# Mutating a minibinder against a DinB-like domain-containing protein

The target is a DinB-like domain-containing protein from Bacillales.

Target sequence: MENAAERLKHLLHAVPEQFGRMSEAEVSERPMPDKWSPKEALGHLCDSAVNNLPRFIKIQYEKQPYVLVPYDQDQWVALQDYQNTPAEEILNLWSGLNNWILKAIEKIPAEKLSFPCVTVHQETKSLQWLIDDYVEHMEYHLNRQILKNNV

Starting binder sequence: GREEIVRDLEEVLRLLDRMLKESPEDDDYKVHRKMARNMLENGITLEKMRKLKIFVRFEVKLSKNPHPGLSVVLAILRGVLKAMEAEAARNS

Here is the predicted structure of the unmutated complex.
Amino acid sequence: MENAAERLKHLLHAVPEQFGRMSEAEVSERPMPDKWSPKEALGHLCDSAVNNLPRFIKIQYEKQPYVLVPYDQDQWVALQDYQNTPAEEILNLWSGLNNWILKAIEKIPAEKLSFPCVTVHQETKSLQWLIDDYVEHMEYHLNRQILKNNV
Amino acid sequence: GREEIVRDLEEVLRLLDRMLKESPEDDDYKVHRKMARNMLENGITLEKMRKLKIFVRFEVKLSKNPHPGLSVVLAILRGVLKAMEAEAARNS
């Protein structure tokens, strides 16, 4: 079974091809007025990258356990205005951020993967779990909202 | 074994059917049921099972008021994946 880094590497190759075939009109369509468009969902993945890269770095050197601070995903997507941003720009941002994250997670020494973090639900999890959660969250949005690969 | 995986997936389908009786218009439950039924009818694979688990996991995590039945479904799927991964390792 592929680990999270290998899955992220695969997505970095596959997503630009698949998302790049979608028209601007397709990726801008909200399925319902209160649901994100594919562009907005991809933008949310950029926000996720920006909020998680510091976590992957800081947990390695800050006082244990590292306490995860949540962010307001709806406010971030709204204030970033991904809906009115060209799809190619969002894709380039997603690719750049996630290439950087891939390099960062590949450099983590194996002994640090067990370092503890505390979730917003007061559960203690490891850095490995946080990385797995990051990639699984990305896979969820890509399949359900962005590329629509439900089955 | 395989018989246990099929039984567990049938239980997932029964739980999803019950949830749909309560909320017939829920698009997420419909998608989950379709994926479970597809596996029973057209073949169970690790890739399909993992995809279903991911969908259910994040519906539980991101929903404001997730149906308690989704947590039971997630627990079953995690167990099934563990068993499938163990079987795959023995046969590789």

None of these binders has been made or assayed, so every structure and binding effect here is a computed prediction.

## Step 1: K51M

Binder K51, in helix 3, packs against target N143 and hydrogen-bonds to the backbone of target N149. The predicted effect of methionine is strongly positive, and K51M is carried forward.

M51 still rests on N143 but makes no hydrogen bond. Binder I54 gains contact with target E139, while binder F55 loses target N150. A long, uncharged side chain probably lies against N143 more easily than one whose charged tip needs water.

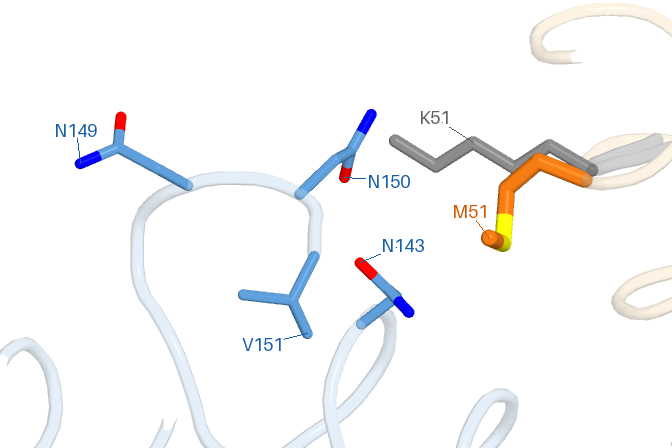
K51M near target N143, N149, N150 and V151, with the old side chain gray, the new one orange and target residues blue. Dashes in these pictures mark polar contacts in a single prediction; only those that persist from model to model count as bonds in the text.

## Step 2: R57K

Binder R57, also in helix 3, forms salt bridges with target D133 and E136. Lysine has a positive predicted effect, and the best design so far becomes K51M+R57K.

K57 makes the same salt bridges, so the contacts do not explain the gain. Its compact charged tip may fit the acidic pair better.

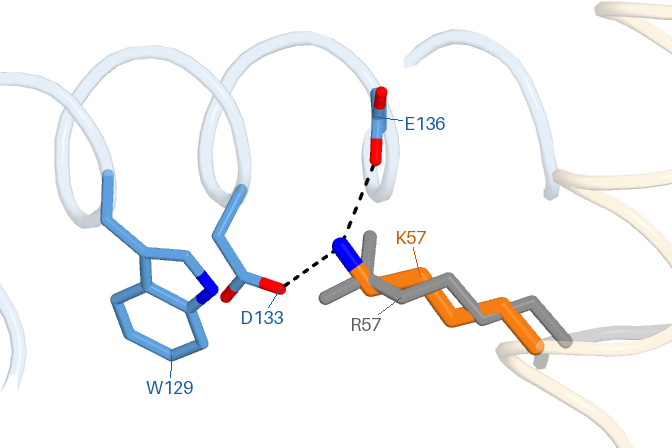
R57K with target W129, D133 and E136.

## Step 3: M51S

Binder M51 lies against target N143. With serine, the predicted effect is strongly negative, so methionine stays.

S51 has no stable contact with the target, and binder I54 loses target E139. Serine is probably too short to reach N143.

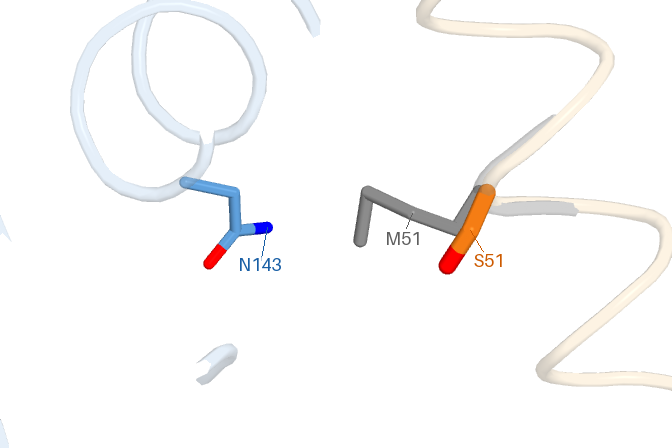
M51S beside target N143.

## Step 4: K57Y

Binder K57 pairs with target D133 and E136. The predicted effect of tyrosine is negative, and the mutation is dropped.

Y57 hydrogen-bonds to D133, but the salt bridges are gone, as is the contact between binder I54 and target E139. A neutral hydroxyl seems a poor substitute for a positive charge on this acidic patch.

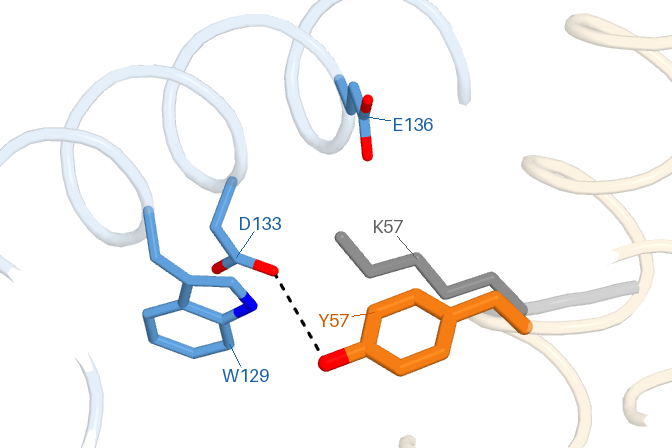
K57Y with target W129, D133 and E136.

## Step 5: R50F

Binder R50, in helix 3, forms a salt bridge with target E139 and lies against target R7, despite their like charges. Phenylalanine gives a strongly negative predicted effect and is not kept.

The variant has no reliably modelled binding position, so its contacts cannot be read. Pairing with E139 may be worth more than relief from the repulsion with R7.

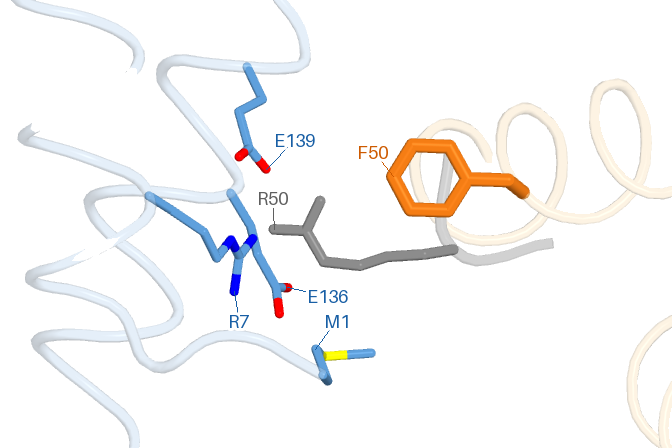
R50F near target M1, R7, E136 and E139.

## Step 6: M51Y

This mutation replaces the binder methionine that rests on target N143. Its predicted effect is strongly negative, and M51 remains.

Y51 hydrogen-bonds to the backbone of target V151 but no longer packs on N143. The rigid ring probably cannot follow the surface as methionine does. Both residues here that bond to the target's backbone, lysine and tyrosine, fare much worse than methionine.

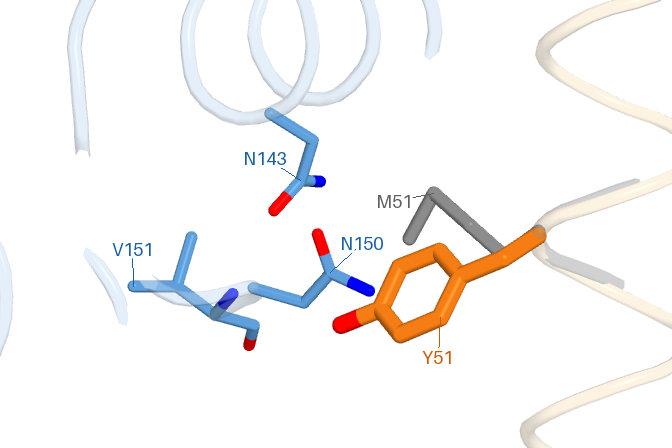
M51Y near target N143, N150 and V151.

## Step 7: F58Q

Binder F58, in helix 3, sits against target E136, H137 and Y140. For glutamine the predicted effect is strongly negative, leaving the best design so far unchanged.

Q58 keeps H137 and Y140, loses E136 and hydrogen-bonds to target D133. Binder F55 gains Y140, but binder R50 and I54 stop packing on target R7 and E139, respectively. The hydrogen bond apparently cannot replace a broad aromatic face beside the histidine and tyrosine rings.

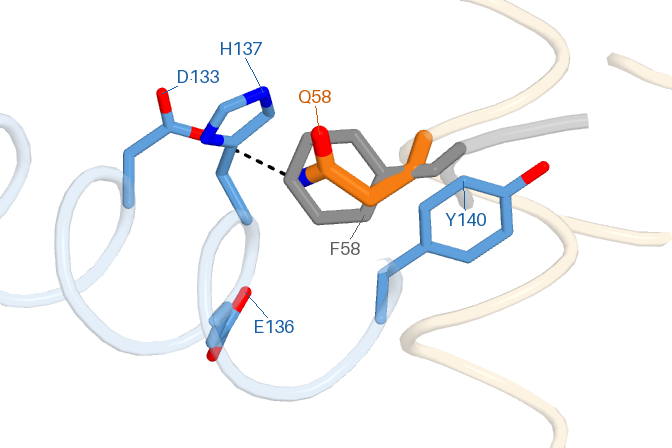
F58Q with target D133, E136, H137 and Y140.

## Step 8: K57E

This mutation reverses the charge of binder K57, the partner of target D133 and E136. The predicted effect is negative, and lysine is retained.

E57 puts a carboxylate close to both acids, and binder I54 loses target E139. Repulsion in place of attraction is the likely cause, consistent with arginine and lysine doing best here.

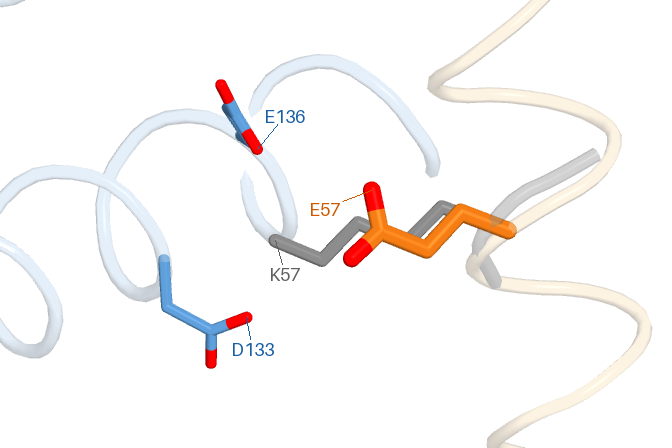
K57E facing target D133 and E136.

## Step 9: F58W

Tryptophan replaces the binder phenylalanine that covers target E136, H137 and Y140. A negative predicted effect follows, milder than with glutamine, and F58 stays.

W58 holds on to H137 and Y140 but touches target D133 instead of E136. Aromatic character seems to help, although the larger ring system may fit less well.

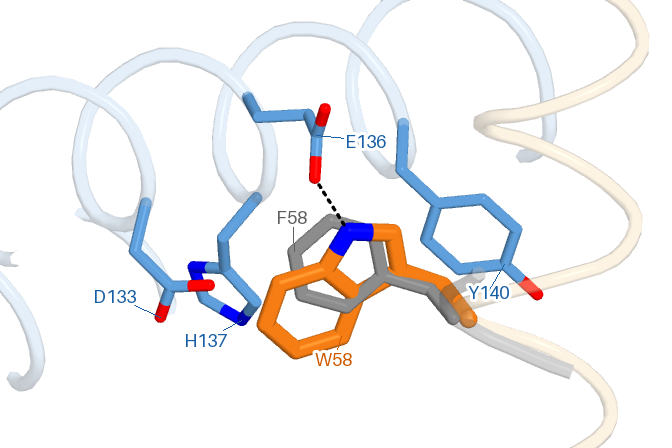
F58W with target D133, E136, H137 and Y140.

## Step 10: F58N

Binder F58, packed against target E136, H137 and Y140, now becomes asparagine. The predicted effect is strongly negative, and the mutation is discarded.

No dependable binding arrangement emerges. A short polar side chain presumably leaves bare much of the surface that the ring covers.

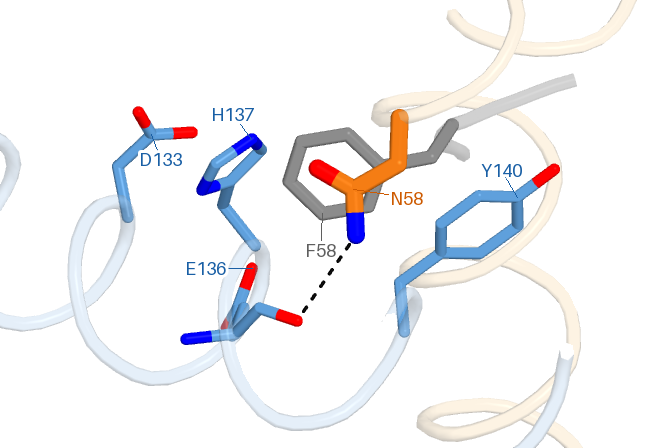
F58N near target D133, E136, H137 and Y140.

## Step 11: D17E

Binder D17, in helix 1, has no lasting contact with the target. The predicted effect of glutamate is about neutral, and D17 is kept.

E17 makes no stable contact either, as expected for a small, charge-preserving change away from the interface.

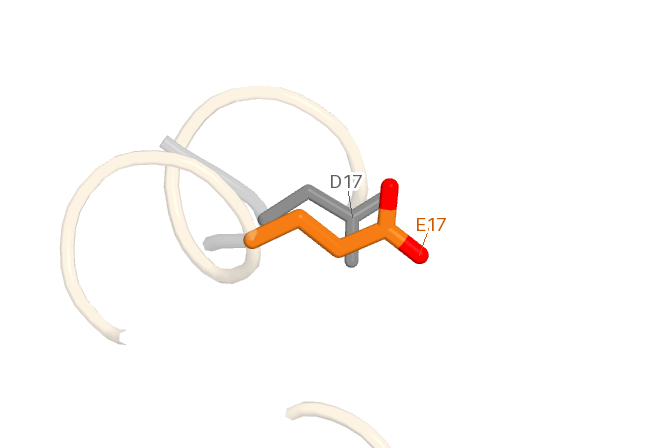
D17E, with no target residue close enough to be drawn.

## Step 12: E59Q

Binder E59, in helix 3, only grazes target Y140. Here the predicted effect is positive, making K51M+R57K+E59Q the best design so far.

Q59 has no stable target contact, but binder F55 now packs on Y140. The benefit may be indirect: removing a negative charge near a largely acidic target face could let the neighboring residues settle closer.

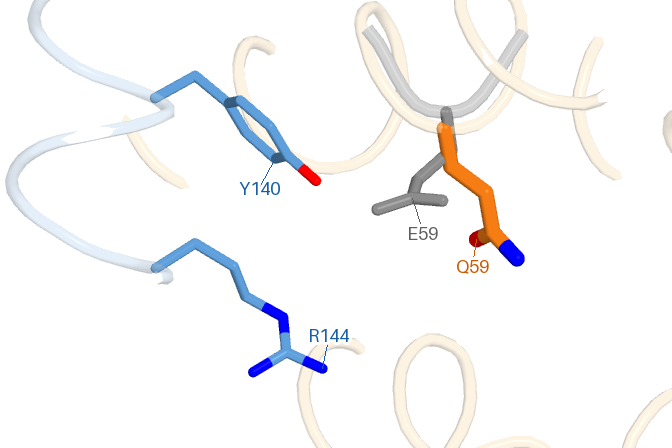
E59Q near target Y140 and R144.

## Step 13: L62D

Binder L62, in helix 3, rests on target Y140. Aspartate leaves predicted binding essentially unchanged, and leucine stays.

D62 only brushes Y140. The leucine contact therefore seems to add little, and this position, probably at the rim of the interface, tolerates a charge.

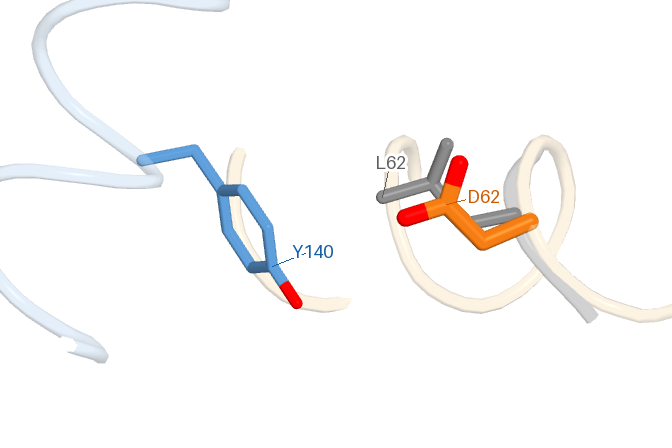
L62D beside target Y140.

## Step 14: Y29T

Binder Y29, in helix 2, makes no persistent contact with the target. Threonine is roughly neutral in its predicted effect and is not carried forward.

T29 also stays clear of the target, which probably explains why losing the ring matters so little.

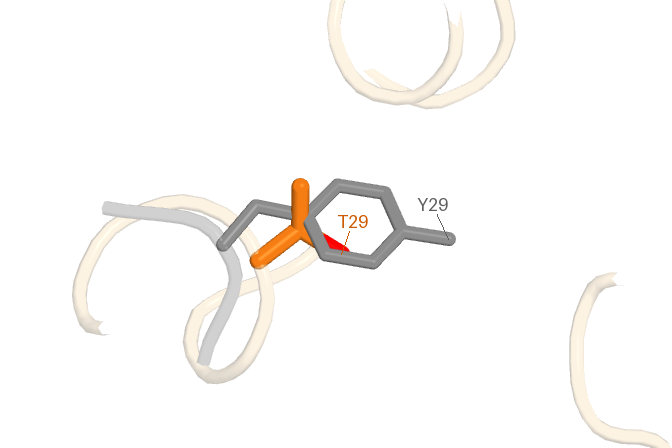
Y29T, with no target residue near enough to be shown.

## Step 15: F58L

Leucine takes the place of binder F58 and its contacts with target E136, H137 and Y140. The predicted effect is strongly negative, so phenylalanine remains.

The binder's placement on the target becomes uncertain. Hydrophobicity alone appears insufficient: taken together, the variants at this position suggest a need for a flat ring of phenylalanine's size.

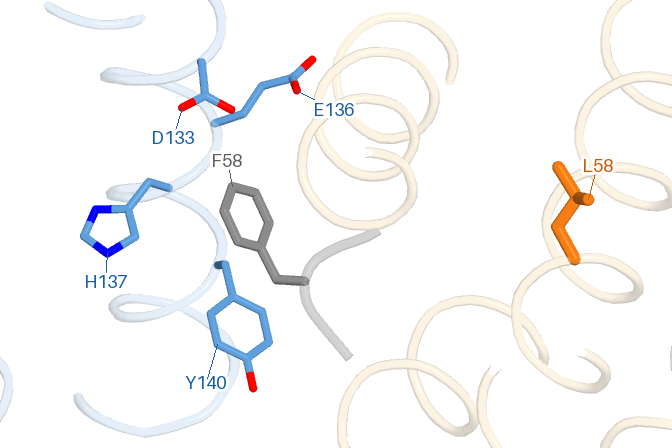
F58L laid onto the earlier design's pose, with target D133, E136, H137 and Y140.

## Step 16: D27W

Binder D27, in helix 2, makes only glancing contact with target R144. Tryptophan has a strongly negative predicted effect and is rejected.

W27 packs on R144, so added contact is no guarantee of improvement, and the contacts alone do not explain the loss. The mutation may remove a useful negative charge near the arginine, or put too much bulk beside binder D28, its salt-bridge partner.

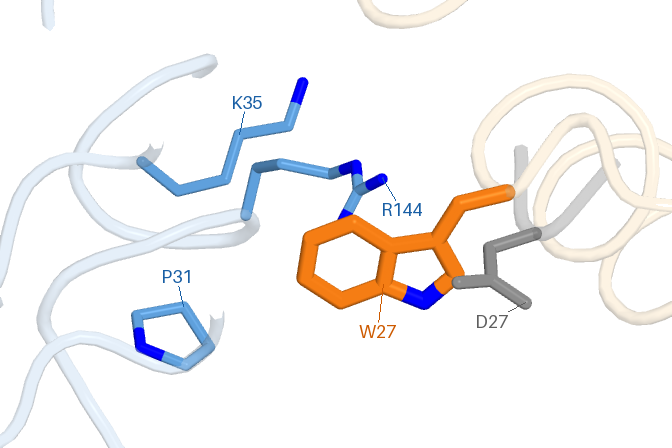
D27W near target P31, K35 and R144.

## The final design

The best design overall is K51M+R57K+E59Q. Its predicted binding is much better than that of the starting binder, and its interface is modelled with confidence.

Final binder sequence: GREEIVRDLEEVLRLLDRMLKESPEDDDYKVHRKMARNMLENGITLEKMRMLKIFVKFQVKLSKNPHPGLSVVLAILRGVLKAMEAEAARNS

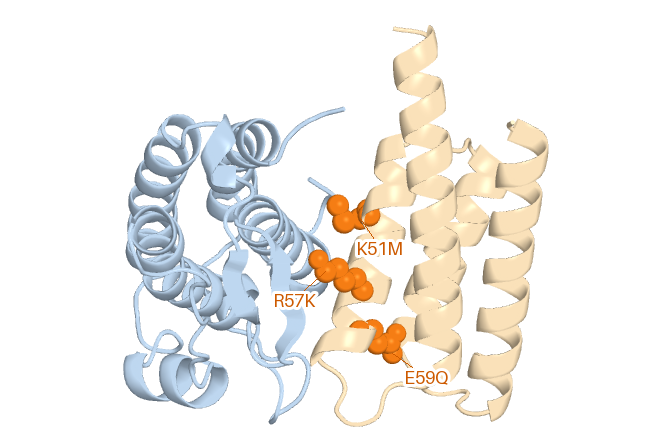
The final complex, with the target pale blue, the binder pale orange and the side chains that differ from the start as orange spheres.

## What this target wants from a binder

The predictions favor a binder that lays helix 3 along the target's helical surface from D133 to R144. At the center, they favor phenylalanine at binder position 58, against target E136, H137 and Y140. At binder position 51 they favor long, flexible, uncharged methionine on target N143. Binder I54 and F55 complete the packing around target E139, Y140, N143 and R144, though neither was mutated.

Around this core, the predictions favor complementary charges: lysine over arginine at binder position 57 for target D133 and E136, and arginine at 50 for target E139. Binder K53, K61 and D28 pair with target E136, D133 and R144, respectively, and binder E85 touches target M1, but their individual worth is untested. Glutamine is favored over glutamate at binder position 59, while the changes tried at 17, 29 and 62 matter little.

On the binder, the predictions argue against replacing F58 with a polar, aliphatic or larger residue, putting serine or tyrosine at 51, removing the positive charge at 50 or 57, and placing tryptophan at 27.